Q: The target is a bacterial toxin, with this sequence: MSNQEKHGIDFEEAQKIWENPEAQIAYERSVEGEDRFSIVGYIKEKCFIAIFALRDISIRIISVRRCRTNEKRRFQDENNS

The starting nanobody, numbered sequentially along its chain, is: QVQLVESGGGLVQAGGSLRLSCAASGSIPNFLLMGWYRQAPGKQRELVAAIFMRGKPYYADSVKGRFTLSRDNAKNTVYLQMNSLKPEDTAVYYCNVIKGRVYWGQGTQVTVSS

This is the structural model for those sequences.
């Protein structure tokens, strides 16, 4: 099942999250020496959360899905505070 | 079109301090992340510290308590204050910015002598 079929977004479209000036990035953890981050942001009124790492000069998307209720609240609380 | 310029590197004795600057040219008022990385010869580039548009800064365990990030929005500049420097902090320090895509600076050398 592709990410588009499961979550309504493919990785190419998910890169638009980083263009949203209100998106929220946080540090997550190191996995086998690779630092990973999360980003929460909206595309066309739908909330997405992606896990990514930095590779050379580009963003490497590890996963992307729709936000859960608590992730939506985190985004709204941080943007509205 | 973001260009980053690091400055403030140099030679310093162990226990000393340096303040690195990362100045962004162009319009960069709403970066999502601005980070400092370092790379010693023969080693992989490692994340040292990061500042986000909102929320707490991140510091690697090896620098926590010794390094401090700060920001001057009027100058589009982020600073890394490095105190209690150790020889193992010797590296080229790079800043990066995420805004739509990732931008990297050219790096500034920090050398800590014992």
């Amino acid at each position: 099942m592709s990410n588009q079929e499961k979550h309504g977004i493919d990785f190419e479209e998910a890169q638009k999250i980083w263009e949203n000036p209100e998106a929220q990035i946080a540090y997550e953890r190191s996995v086998e020496g690779e630092d990973r981050f999360s980003i929460v942001g909206y595309i066309k009124e739908k909330c997405f959360i992606a896990i990514f790492a930095l590779r050379d000069i580009s963003i490497r998307i590890i996963s992307v899905r729709r936000c859960r209720t608590n992730e939506k609240r985190r985004f709204q609380d941080e943007n509205n505070s | 079109q973001v260009q980053l310029v690091e400055s403030g590197g140099g030679l310093v004795q162990a226990g000393g301090s340096l303040r690195l600057s990362c100045a962004a040219s162009g319009s960069i008022p709403n970066f999502l992340l601005m980070g400092w990385y370092r790379q010693a010869p023969g080693k992989q580039r490692e994340l040292v510290a990061a500042i986000f548009m909102r929320g707490k800064p991140y510091y690697a365990d090896s620098v926590k308590g010794r390094f401090t990030l700060s920001r001057d929005n009027a100058k589009n500049t982020v600073y890394l204050q490095m105190n209690s420097l150790k020889p193992e902090d010797t590296a080229v320090y790079y800043c990066n910015v995420i805004k739509g895509r990732v931008y990297w600076g050219q790096g500034t050398q920090v050398t800590v002598s014992s």

The structures and effects described here are all model predictions, with no binding measurements behind them.

The first round pairs G100F with V102I in the binder's CDR3. G100 makes a backbone hydrogen bond with target W18, and V102 rests against target I59. What's the predicted effect on binding?

A: Negative. F100 meets target Q15, but the W18 bond is gone. I102 lies along target L54 and D56 through S58, with a backbone bond to I57. The loop may have shifted, though neither mutation can be blamed individually. Both are dropped.

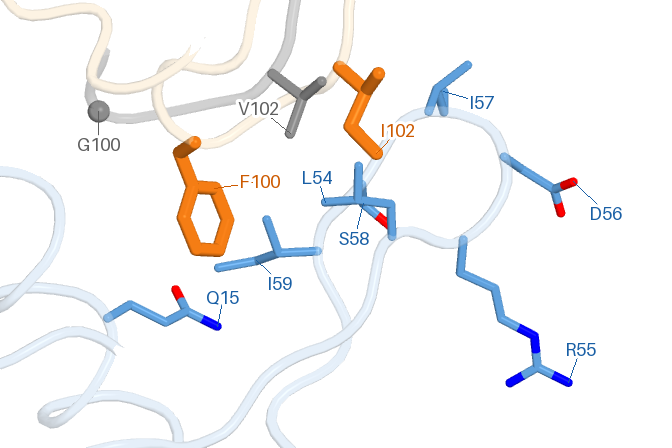
G100F and V102I near target Q15 and L54 through I59, with old side chains gray, new ones orange and target residues blue. Dashes in these pictures mark polar contacts in a single prediction; the text counts only contacts that most of the models share.

Q: Does G100A alone, at that same link to target W18, improve or worsen binding?

A: It worsens predicted binding. The W18 bond disappears again, A100 only grazes target I59, and binder I98 loses target I25 and F52. Glycine can adopt backbone angles that other residues resist, which this turn may require.

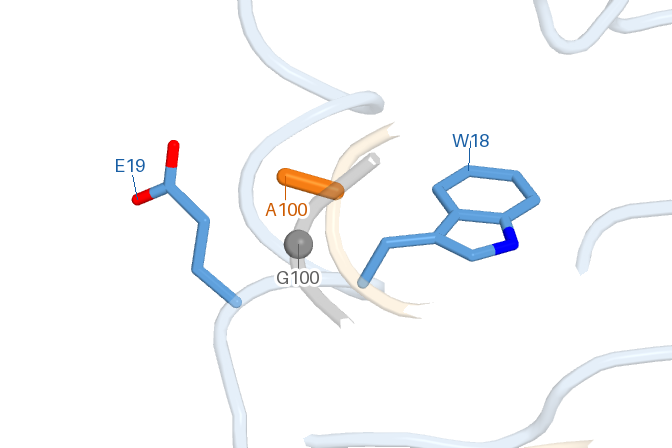
G100A beside target W18 and E19.

Q: Binder Y58, in CDR2, lies against target Y27. Does Y58V leave the target more firmly bound?

A: No, far less firmly, the model predicts. It finds no reliable bound arrangement. Short, branched valine probably cannot replace the broad contact between two rings.

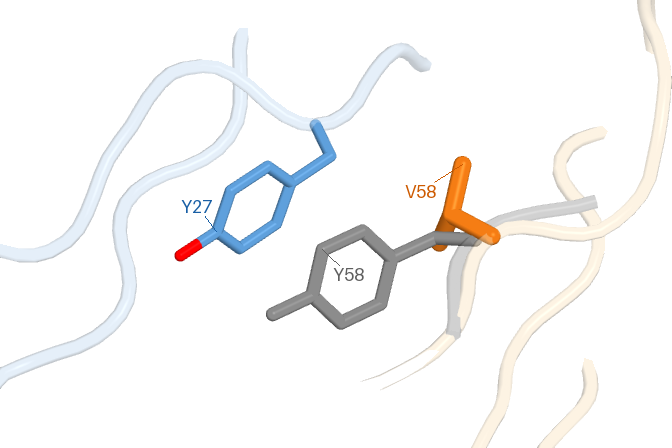
Y58V overlaid on the earlier design's pose, near target Y27.

Q: Binder L32, in CDR1, touches target W18, P21, A23 and I25. Binder R54, in CDR2, touches target Q24 and hydrogen-bonds to E78 and N79. Would L32D with R54H hurt?

A: Yes, it's predicted to hurt badly, leaving the binder's placement uncertain. Burying aspartate's charge in a nonpolar patch could be costly, but this round cannot separate the mutations.

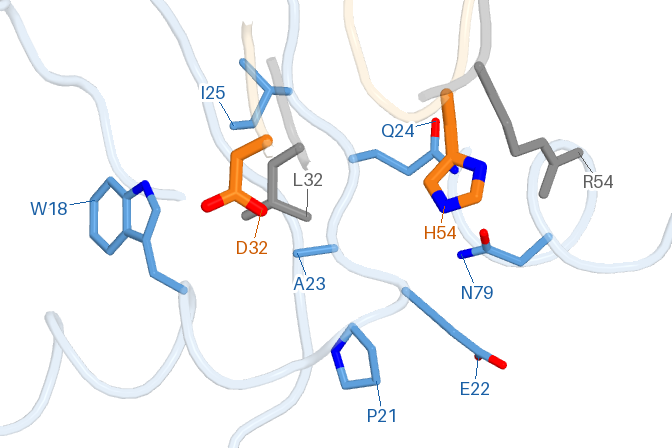
L32D and R54H near target W18, P21 through I25, and N79.

Q: Y58K replaces the binder ring against target Y27, and K99S changes a CDR3 residue that just brushes target W18. What's their effect?

A: Strongly negative in the prediction, with no dependable docking. Losing the ring would fit the valine result, although K99S may contribute.

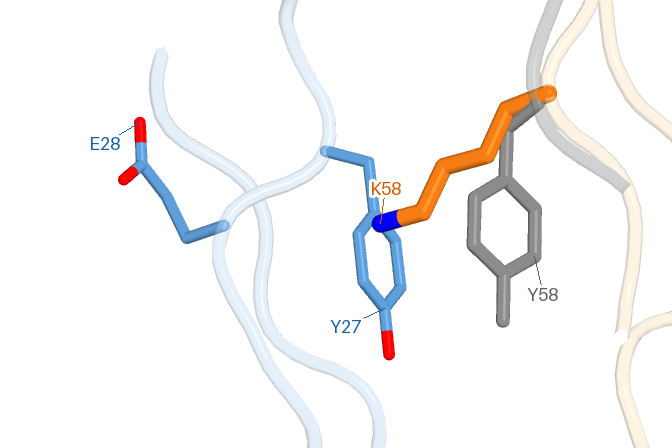
Y58K overlaid on the earlier design's pose, near target Y27 and E28.

Q: Does Y58H with V102P improve or worsen binding? The old binder residues touch target Y27 and I59, respectively.

A: It improves predicted binding, and both mutations enter the working design. H58 stays against target Y27, while P102 touches target S58 as well as I59. Histidine preserves a flat ring and proline may stiffen CDR3, but the credit cannot be divided.

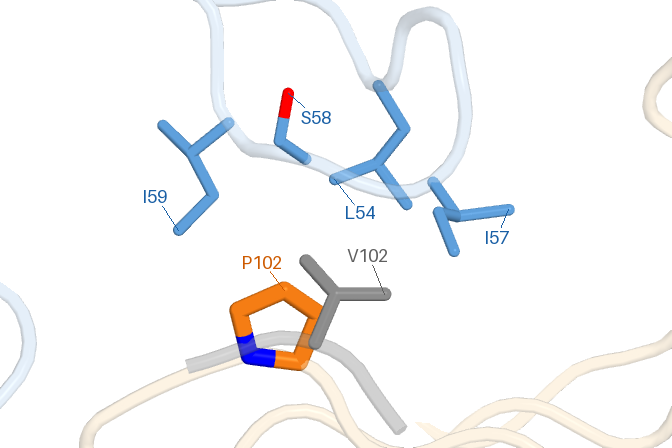
V102P beside target L54, I57, S58 and I59.

Q: In CDR1, L32 now touches target W18, A23 and I25, and L33 touches target I25 and F37. Do L32F and L33P together hold the target more firmly?

A: No, the predicted hold is much weaker. F32 scarcely reaches target P21, and P33 keeps only I25. Binder F52 also loses target Y27. A bulky ring beside a rigid proline may distort the loop.

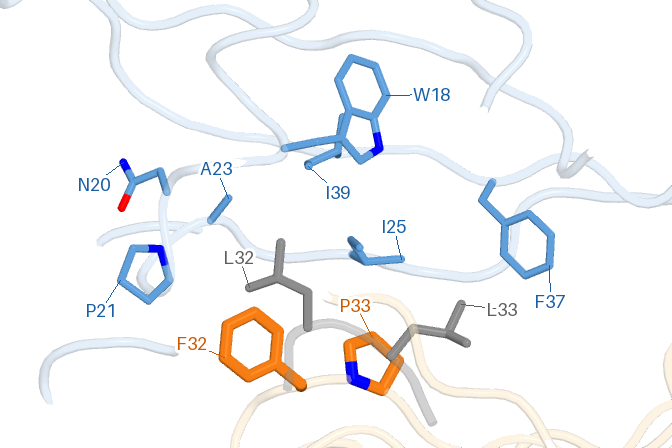
L32F and L33P near target W18, P21, A23, I25 and F37.

Q: Would L33V with I98W hurt? Binder L33 contacts target I25 and F37, and I98, in CDR3, sits against target I25, F52 and L54.

A: Yes, a large loss is predicted, and no convincing complex emerges. Valine may fall short of this hydrophobic surface, tryptophan may crowd it, or both.

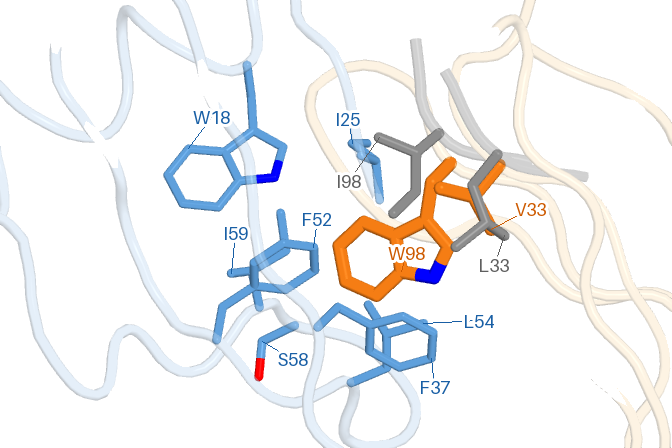
L33V and I98W near target I25, F37, F52 and L54.

Q: What's the effect of L32K, replacing the binder leucine against target W18, A23 and I25?

A: Sharply negative, as modelled. K32 touches target P21, A23 and I25 and hydrogen-bonds to the N20 and P21 backbone, but loses W18. In this setting, the new bonds may not repay that loss.

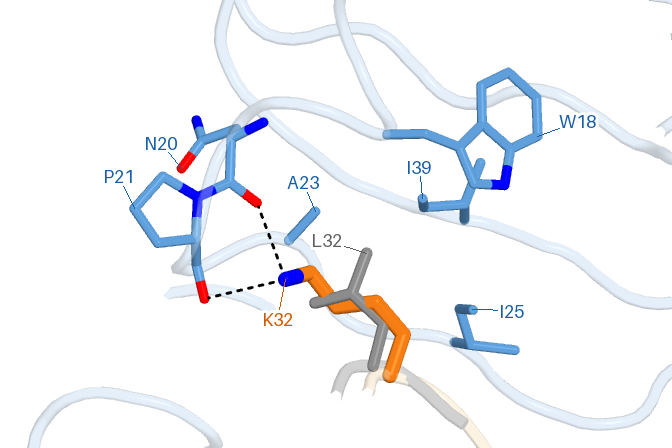
L32K among target W18, N20, P21, A23 and I25.

Q: In the working design, binder R54 hydrogen-bonds to the backbone of target D77. Does R54L improve or worsen things?

A: It worsens predicted binding. Leucine touches target Q24, E78 and N79 without a hydrogen bond. A purely nonpolar side chain probably suits this polar patch poorly.

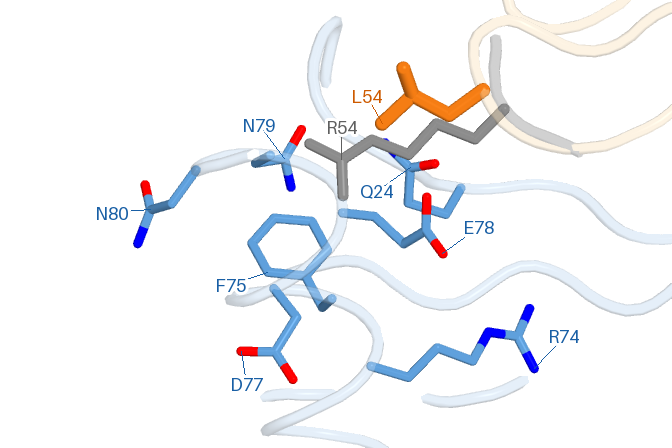
R54L near target Q24, D77, E78 and N79.

Q: Binder F52, in CDR2, spans target I25, A26, Y27 and F37. Is the target held more firmly with F52L?

A: No, less firmly in the model. Leucine keeps target I25 and A26 but loses both aromatic partners, and binder I98 slips off I25. The broader ring seems necessary to cover this stretch of sheet.

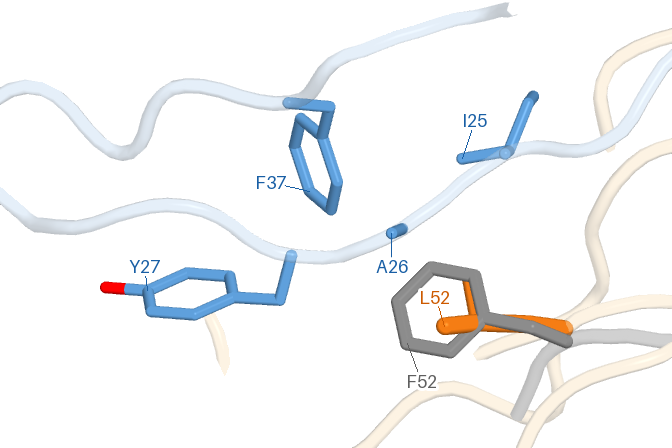
F52L beside target I25, A26, Y27 and F37.

Q: Would R54H alone hurt, replacing the binder arginine bonded to target D77?

A: No, the prediction shows no real effect, so R54 stays. Histidine touches target Q24 and E78 and hydrogen-bonds to the E78 backbone, something leucine's side chain cannot do. That casts suspicion on L32D in the earlier pairing, although the background differed.

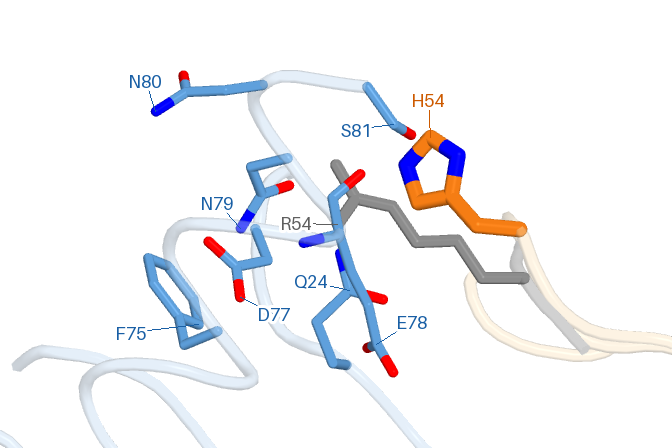
R54H near target Q24, D77, E78 and N79.

Q: What's the effect of L33M, where the binder leucine touches target I25 and F37?

A: Positive, by prediction, and M33 joins the working design. It touches the same target residues, so the contacts alone don't explain the gain. Its longer, flexible chain may fit them more snugly.

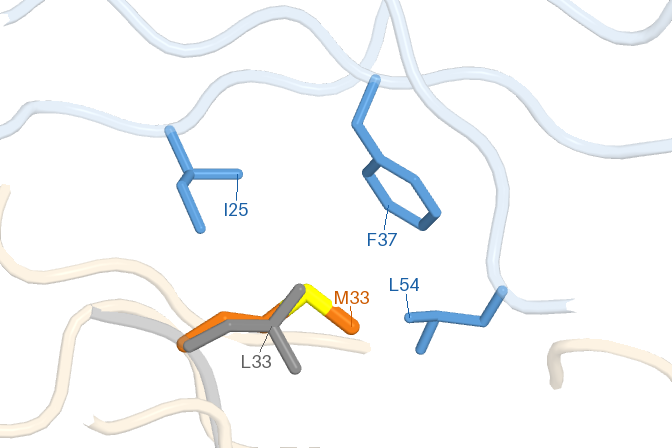
L33M beside target I25, F37 and L54.

Q: Does L32K with P102A improve or worsen binding? Binder L32 touches target W18, A23 and I25, and P102 now touches target L54, S58 and I59.

A: Neither; the prediction looks neutral, and neither is kept. A102 makes only glancing contacts. K32 retains all of leucine's partners, adds target I39 and bonds to the W18 and N20 backbone. Unlike before, lysine keeps W18, perhaps helped by the neighboring binder M33.

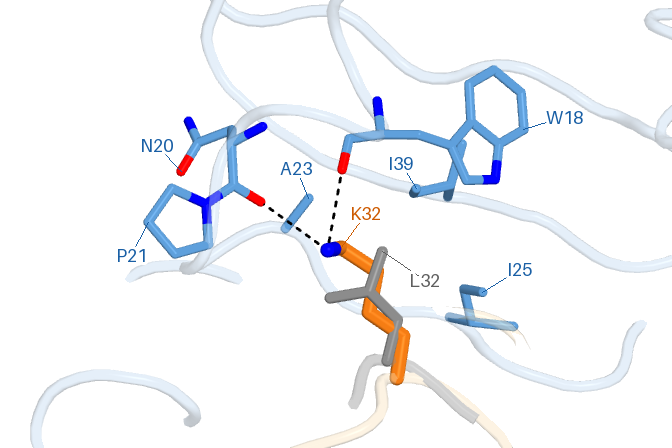
L32K among target W18, N20, A23, I25 and I39.

Q: Does P102A alone, replacing the binder proline against target L54, S58 and I59, give a firmer hold?

A: No, the predicted hold is about as firm, and P102 stays. Alanine only skims target L54, I57 and I59, so proline's closer contact and rigidity appear dispensable here.

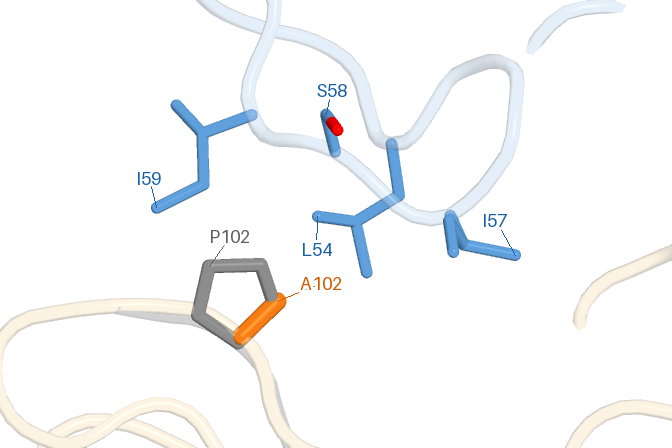
P102A beside target L54, I57, S58 and I59.

Q: Would M33W with H58G hurt? Binder M33 lies against target I25 and F37, and H58 against target Y27.

A: Yes, severely, according to the model, which cannot place the binder with confidence. Tryptophan may be too bulky, and glycine removes the ring facing target Y27. Either could be responsible.

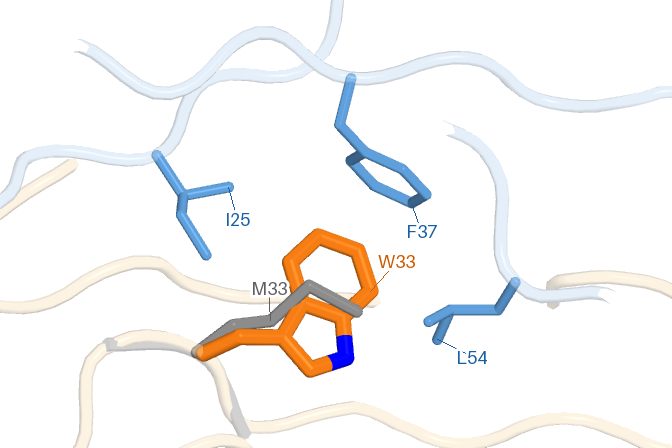
M33W overlaid on the earlier design's pose, near target I25, F37 and L54.

Q: What's the effect of L32K with K56E? Binder L32 touches target W18, A23 and I25, while K56, in CDR2, has no lasting target contact.

A: Neutral in the prediction, so the working design is unchanged. E56 also stays clear of the target, and binder P102 loses target S58. K32 again keeps leucine's partners, adds target I39 and bonds to the W18 and N20 backbone, supporting the idea that tolerance for lysine depends on its surroundings.

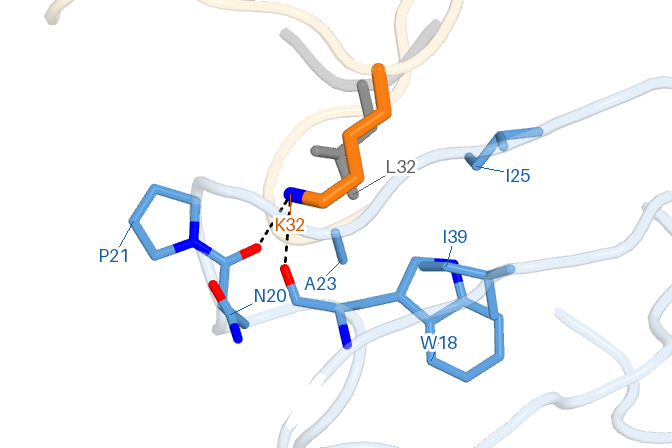
L32K near target W18, N20, A23, I25 and I39.

Q: Which design comes out best overall?

A: The one carrying L33M, Y58H and V102P. It is predicted to bind better than the starting nanobody, with moderate confidence in the interface. Its sequence is: QVQLVESGGGLVQAGGSLRLSCAASGSIPNFLMMGWYRQAPGKQRELVAAIFMRGKPHYADSVKGRFTLSRDNAKNTVYLQMNSLKPEDTAVYYCNVIKGRPYWGQGTQVTVSS

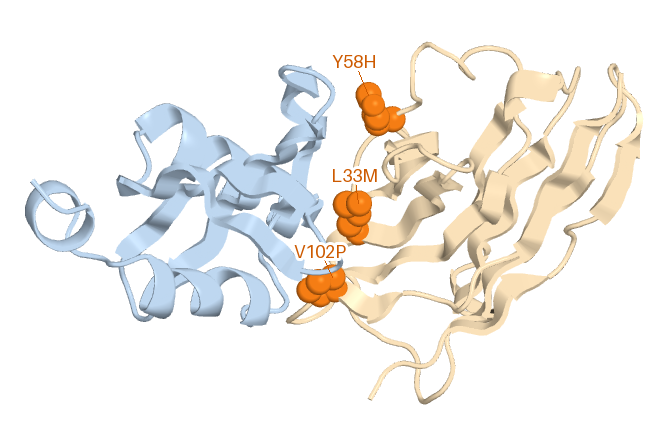
The whole final complex, with the target pale blue, the binder pale orange and the side chains that differ from the start as orange spheres.

Q: What does this target want from a binder?

A: The predictions favor close nonpolar coverage of the sheet formed by target I25, Y27, F37, F52 and L54. On the binder, that means flexible methionine at 33, phenylalanine at 52, isoleucine at 98 and a ring such as histidine at 58. Framework residues Y37, L47 and W104 also cover this face, though no round varies them.

Around that core, the predictions favor glycine at binder position 100, for its backbone bond to target W18, and a hydrogen-bonding side chain at 54, arginine or histidine, facing target D77 through N79. Leucine is the dependable choice at binder position 32, with lysine tolerated only in designs carrying M33. Proline and alanine both serve at 102.

The predictions argue against giving binder position 100 a side chain, removing the rings at 52 or 58, or making 54 nonpolar. Tryptophan at 33 or 98, valine or proline at 33, and aspartate or phenylalanine at 32 also look risky, though each appears only alongside another mutation.